Editing a minibinder against an ABC-2 type transport system ATP-binding protein

The target, from the Terrabacteria group: MSENKDFVIKVNGVSKDYGKVHVLDNMTFTVPKGSIFGLVGRNGAGKTTIMRIMAGLQNPTSGTVEYGFDHKKLGNIGALVELPSIYSNASARENLIYQYINLGLKIDETIDQSLEFVGLGDTGKKKAGKFSLGMRQRLGIAMAMAGNPELLILDEPINGLDPQGIIQIREVLEKLNKEKGVTIIISSHILSELSKLATDFAFVEKGSVVREVQSEAVENAGGLVSEFYTGTPDKLIPVLRAKGLTTTVDDSTGVVYAKGYYNLTDVVIAASNAGVNIARVVTKETDLETYFVNLVGGESHA

The starting binder, 77 residues long: MEFDFSDEVSQEFVSRFLRQMRQSMPLIAEMTPAEKEERRRRYRDSFERLLEVSNLSPENRARFTENFERELAAIEA

Predicted starting complex, target first:
Amino acid sequence: MSENKDFVIKVNGVSKDYGKVHVLDNMTFTVPKGSIFGLVGRNGAGKTTIMRIMAGLQNPTSGTVEYGFDHKKLGNIGALVELPSIYSNASARENLIYQYINLGLKIDETIDQSLEFVGLGDTGKKKAGKFSLGMRQRLGIAMAMAGNPELLILDEPINGLDPQGIIQIREVLEKLNKEKGVTIIISSHILSELSKLATDFAFVEKGSVVREVQSEAVENAGGLVSEFYTGTPDKLIPVLRAKGLTTTVDDSTGVVYAKGYYNLTDVVIAASNAGVNIARVVTKETDLETYFVNLVGGESHA
Amino acid sequence: MEFDFSDEVSQEFVSRFLRQMRQSMPLIAEMTPAEKEERRRRYRDSFERLLEVSNLSPENRARFTENFERELAAIEA
């Protein structure tokens, strides 16, 4: 009897060589079930290679990939790795028919529902060879999801898209994850776009994972952060925590960092009642891209 | 309606169809011989369904089948 698992994939010490080129070096990470998991890194960091291995398109040189579901069931992994394999002389609907044949599915109205889902419902007889890159990517997603997969693996699905195309892909993937419960692994070298979508991350550099970031840490990295300057940080911290703020202190400077939204007047009054003088407050909106750039900068500096 | 395909068009079509199948249901080296044979049966079943929906002439059906078996043999791990 198979166990219920809280993950869809565990990558355990995976290395991959192509001749003399060592592309993956002991790569290790876990993809939680129901997540939108981001593989973040520069081009050439190994993202496509690990995605091919996770999709079962290649063997690792060493290490293992463990699946928390029946990955051998036809259509249970949907993959869009590299460019979509579409029939340029066929319409979007015809391409889905051929995919349904590949998966042994009954050709029925769900094809048209899938086209509408990815925003291709009005393409009619237009040949896929005349599609924009964004349209081809959305067709690729529709084909990858045709088997109602447990896991969707998407390599650089937003690369080369204009801002509207990126929004459309993000909306499709969010709906697929939220409404159908599909676990999604998505790669990108464009951190700012990925951070608006993914709930969990692995940062990849030189064929290895340099950091895993969970959804709680992602939430804490973004949003409003206030720096409170006071002569009595030990007295200020309880005041801020009573207002529901997450606080830390820099022991070397005495600056108190508080994350969250608050009413400044209420805080100043409460601090005054506790005998705390607040000399200065600086509020910064920290985005996720800035957080990851600082993280990578620290790694490359070492 | 029936289509007459050139040999080059039929080769391209079969190659794309097999690529799509490999992306959806890979045939890889660590599979047991029984698993590989089951996967090949699935590939052939899917191809036969393709022929049925395509309504091809007997000549084009033979051409597609020949190209399919050649391409399938080439992807053996």

The site includes a target helix carrying Tyr98, Ile101 and Asn102, and loops carrying Gly56, Lys72, Leu74 and Tyr87. The starting binder meets this surface with its first two helices. Every structure here, and every gain, loss or tie in binding, is computed rather than measured. Each mutant is made from the best design so far, called the baseline, and compared with it.

Consider valine in place of Leu27, in the binder's first helix. Does it raise, lower or preserve predicted binding?

Result: It raises it greatly, and this mutant becomes the baseline. Leu27 has no steady contact, while valine lightly brushes the target loop from Gly56 to Asn59. The binder shifts, bringing its Phe3 against target Glu94 and Ile97 and its Phe5 against Glu94, while its Met21 and Met25 leave target Asn102 and Leu74. The shorter side chain may help mainly by letting the whole binder settle differently.

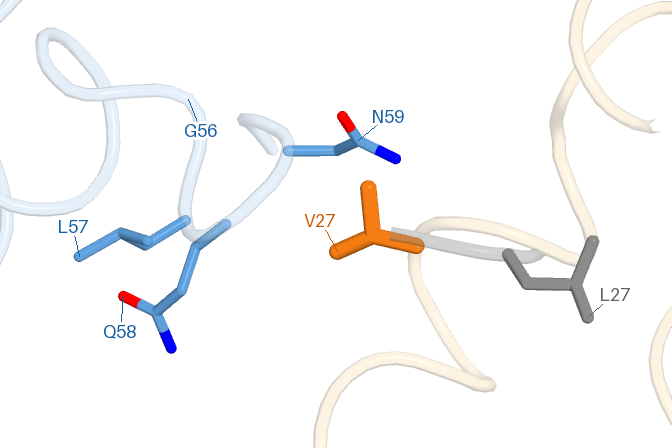
Valine (orange) in place of Leu27 (gray) near target Gly56 to Asn59 (blue), with the old binder laid onto the new pose. Throughout, dashed lines are the polar contacts of just the one model drawn; a bond that most other predictions lack is treated as absent in the text.

How is predicted binding affected by glutamine in place of Arg42, in the binder's second helix?

Result: Very negatively, so the baseline stays. Arg42 rests against target Leu74, and arginine's long side chain may cover that leucine in a way glutamine cannot. The mutant has no reliable placement on the target, so this explanation is tentative.

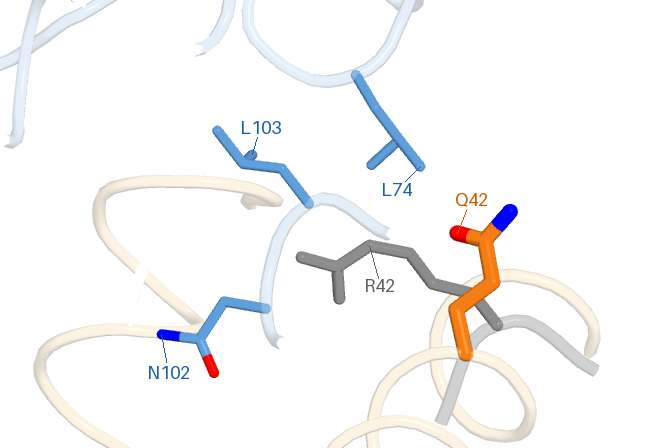
Glutamine in place of Arg42, with target Leu74, Asn102 and Leu103.

What is the expected outcome of serine in place of Met1, in the binder's opening loop?

Result: Probably diminished binding, and the edit is dropped. Methionine lies against target Asp108, whereas serine only grazes target Arg93. Binder Phe3, Arg16 and Arg49 also lose their respective packing against target Glu94, Tyr87 and Ile101. A small polar residue may be too short to steady this end of the chain.

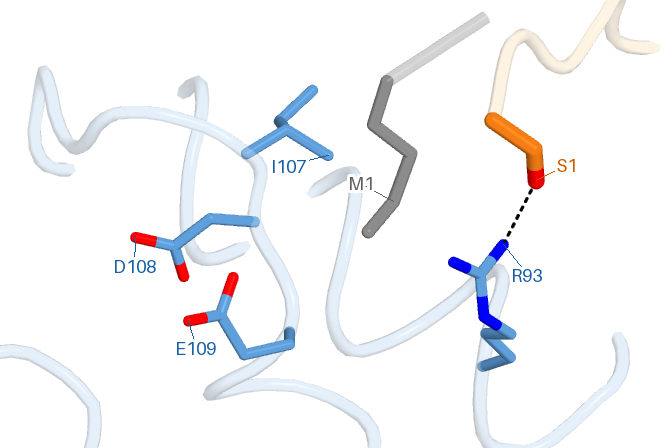
Serine in place of Met1, with target Arg93, Ile107, Asp108 and Glu109.

Compare the baseline with a mutant carrying arginine in place of Ser24, in the first helix, and tryptophan in place of Met31, in the following loop. Which is predicted to bind more tightly?

Result: The mutant, and both edits carry forward. Neither old residue holds a steady contact in the baseline. Now Arg24 leans on target Leu57 and Trp31 on target Lys72, while binder Arg39 gains contact with target Leu74, and binder Ser46 with target Asn102. Larger side chains plausibly bridge gaps, but neither edit can take the credit alone.

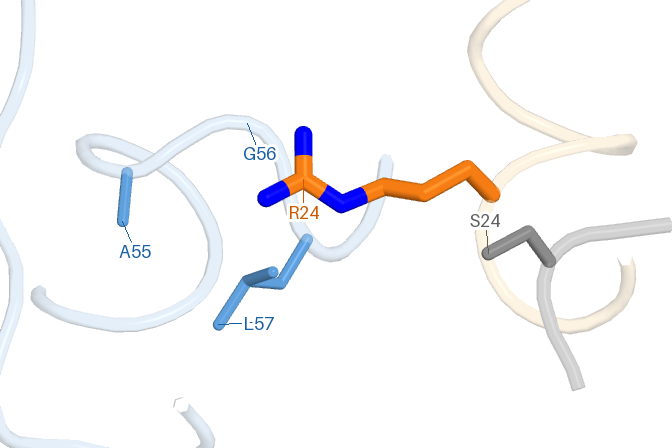
Arginine in place of Ser24, with target Ala55, Gly56 and Leu57.

Could aspartate in place of Glu12, in the first helix, together with tyrosine in place of Ser46, in the second, cost the binder some grip?

Result: Yes, the predicted grip loosens sharply, and neither edit is kept. In the baseline, Glu12 lies against target Tyr87, and Ser46 hydrogen-bonds to the backbone of target Ile101 and Asn102. The mutant cannot be placed with confidence. A bulky ring may not fit where serine sits so close to the target, though the shorter acid at position 12 could also contribute.

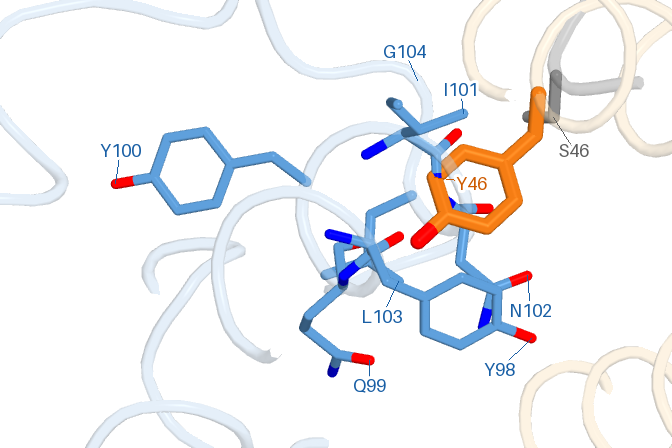
Tyrosine in place of Ser46 near target Tyr98 to Gly104, with the mutant laid onto the earlier design's pose.

Consider lysine in place of Glu35, in the second helix. Does modelled binding rise, fall or hold?

Result: It falls steeply, so glutamate stays. Glu35 forms a salt bridge with target Lys72, while the new lysine finds no lasting partner. The binder shifts, its Phe5 trading target Glu94 for Ile101 and its Phe13 leaving target Ala90 and Glu94. Turning an attraction into a repulsion between positive charges is the likely cause.

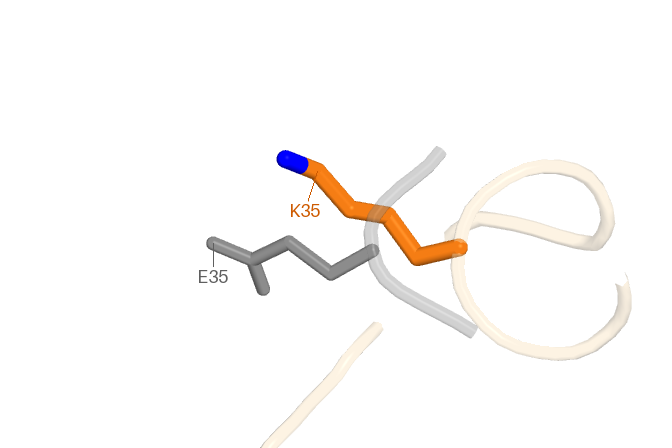
Lysine in place of Glu35, with the old binder laid onto the new pose and no target residue close enough to draw.

How is computed binding affected by aspartate in place of Glu30, in the first helix?

Result: It isn't, really, and the baseline stands. Glu30 hydrogen-bonds to target Asn59, which the shorter aspartate scarcely reaches. That bond seems to add little, perhaps because water can satisfy the same groups.

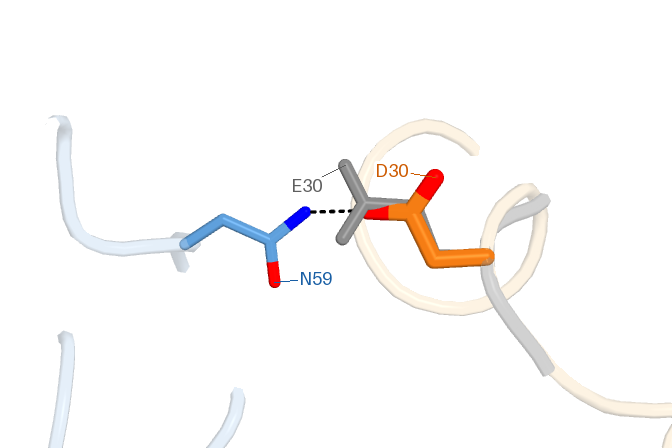
Aspartate in place of Glu30, with target Asn59.

What is the expected outcome of alanine in place of both Glu8 and Arg24, in the first helix?

Result: Probably unchanged binding, and the edits are not adopted. Position 8 gives up a hydrogen bond to target Asn89 and only skims target Tyr87, while position 24 loses its contact with target Leu57. Unless the edits offset each other, neither long side chain is essential. This hints that Trp31 matters more in the earlier pair, although it is never tested alone.

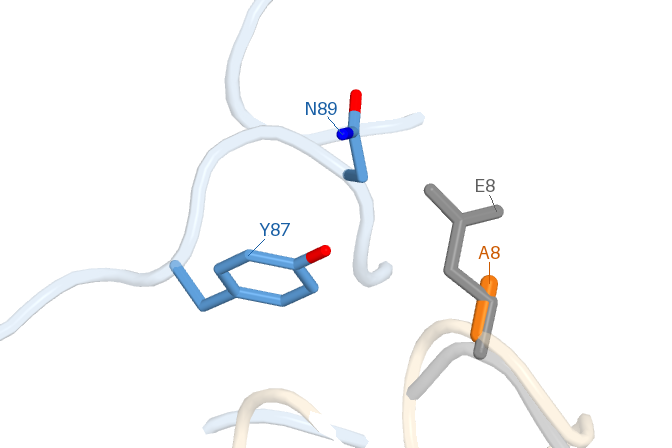
Alanine in place of Glu8, with target Tyr87 and Asn89.

Compare the baseline with a mutant carrying tyrosine in place of Phe5, in the opening loop. Which is modelled to bind more tightly?

Result: The baseline, so phenylalanine remains. Phe5 nestles against target Glu94, Ile97 and Tyr98, but tyrosine keeps only Glu94. Hydrogen bonds from binder Glu8 to target Asn89 and from binder Gln20 to target Tyr98 also disappear. The added hydroxyl may be too bulky or too polar for this largely hydrophobic patch.

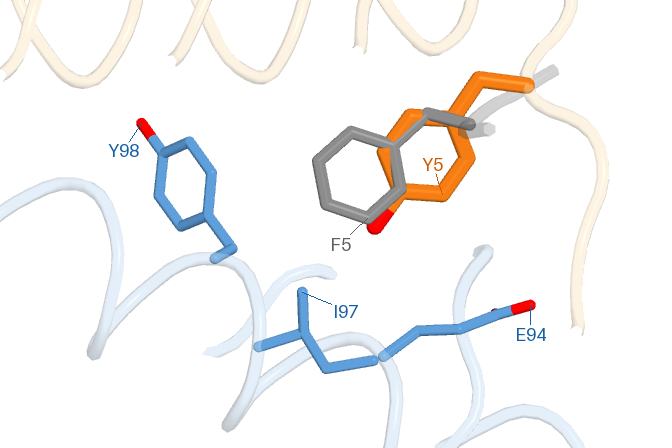
Tyrosine in place of Phe5, with target Glu94, Ile97 and Tyr98.

Could lysine in place of Arg24, in the first helix, cost the binder some grip?

Result: No, the predicted grip stays about the same, and arginine is retained. Lysine keeps the positive charge but exchanges packing against target Leu57 for a faint touch on Gly56. As with alanine here, losing the Leu57 contact appears to cost little.

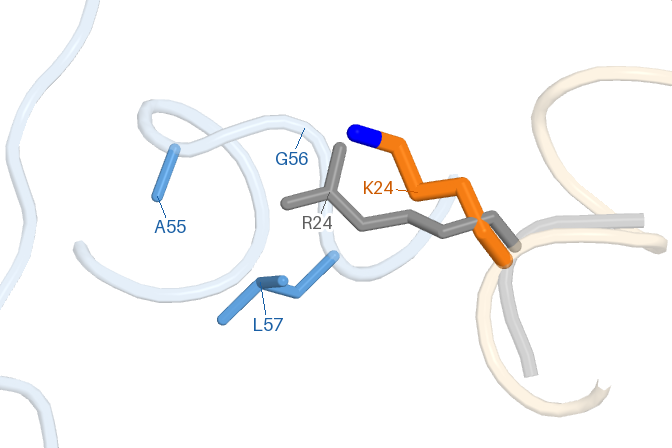
Lysine in place of Arg24, with target Ala55, Gly56 and Leu57.

Consider tyrosine in place of Glu30, in the first helix. Does it raise, lower or preserve predicted binding?

Result: It roughly preserves it, leaving the baseline as it is. The hydrogen bond to target Asn59 gives way to a glancing contact. Since both a short acid and a large aromatic ring are tolerated, this position seems to ask little of its side chain.

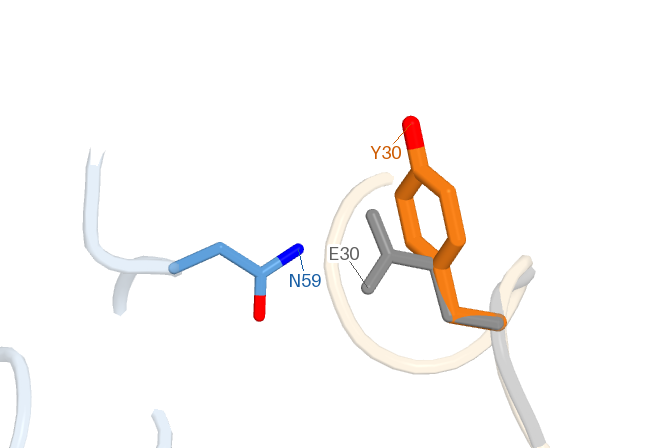
Tyrosine in place of Glu30, with target Asn59.

How is modelled binding affected by isoleucine in place of Leu50, in the second helix?

Result: Negatively, and leucine stays. Leu50 presses against target Tyr98 and Ile101, whereas isoleucine only brushes Ile101 and Asn102. Binder Val53 picks up contact with target Ile101, but binder Val9 loses target Tyr87, and binder Phe13 loses target Ala90 and Glu94. Isoleucine is the same size but branches closer to the backbone, so shape probably explains the loss.

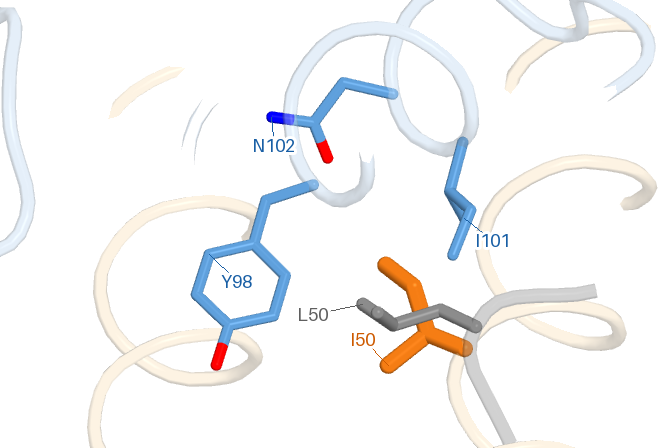
Isoleucine in place of Leu50, with target Tyr98, Ile101 and Asn102.

What is the expected outcome of glutamine in place of Glu12, in the first helix?

Result: Probably unchanged binding, so the baseline holds. Both side chains lie against target Tyr87, although binder Val9 loses its contact with that residue. The charge at position 12 looks dispensable. Glutamine keeps glutamate's length, however, so this does not settle whether the earlier aspartate is harmless.

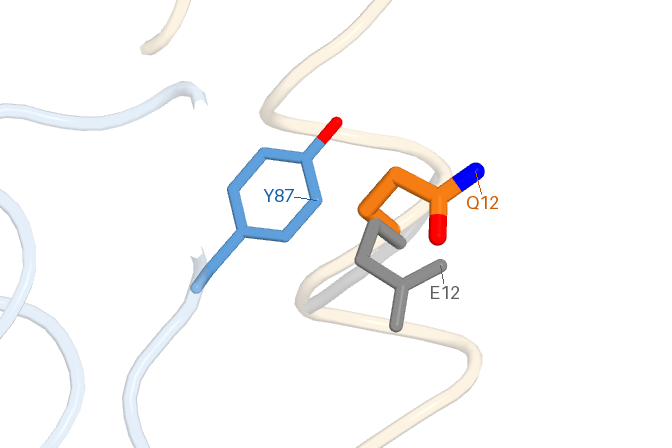
Glutamine in place of Glu12, with target Tyr87.

Compare the baseline with a mutant carrying asparagine in place of Ser46, in the second helix. Which is predicted to bind more tightly?

Result: The mutant, which becomes the baseline. Serine hydrogen-bonds to the backbone of target Ile101 and Asn102, while asparagine keeps only the bond to Asn102, so the local contacts do not explain the gain. Elsewhere, binder Met1 gains packing against target Asp108, and binder Glu8 a hydrogen bond to target Tyr87, which may reflect a better overall fit.

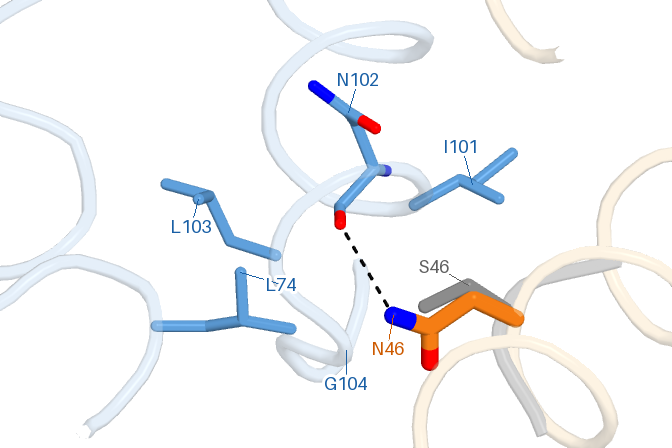
Asparagine in place of Ser46, with target Leu74 and Ile101 to Gly104.

The best design overall carries Val27, Arg24, Trp31 and Asn46. Its interface is modelled with confidence, and it is predicted to bind far better than the start.

Its sequence: MEFDFSDEVSQEFVSRFLRQMRQRMPVIAEWTPAEKEERRRRYRDNFERLLEVSNLSPENRARFTENFERELAAIEA

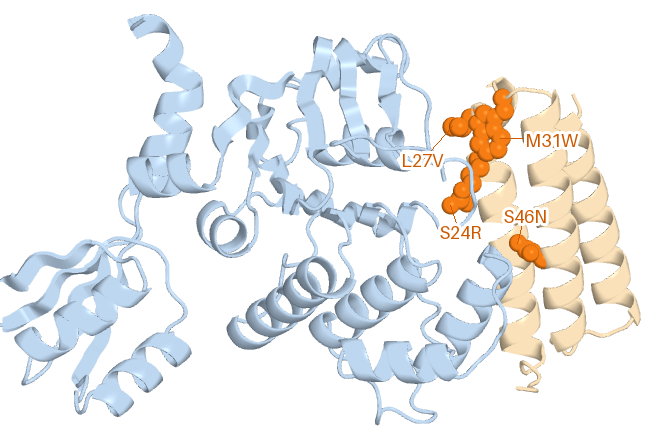
The final complex, with the target pale blue, the binder pale orange and the side chains that differ from the start as orange spheres.

For this target, the predictions favor well-fitted hydrophobic side chains along the helix bearing Ile97, Tyr98 and Ile101. Binder Phe3, Phe5, Phe13, Phe17 and Leu50 cover that surface, with phenylalanine preferred to tyrosine at 5 and leucine to isoleucine at 50. Around this core, they favor methionine at 1, compact valine at 27 beside target Leu57 to Asn59, an acid at 35 facing target Lys72, arginine at 42, and a modest polar residue, asparagine, at 46 against the backbone of target Asn102. Trp31 and Arg24 are favored as a pair.

Binder positions 8, 12, 24 and 30 appear to tolerate some variation. The predictions argue most strongly against a positive charge at 35, glutamine at 42, and tyrosine at 46 combined with aspartate at 12.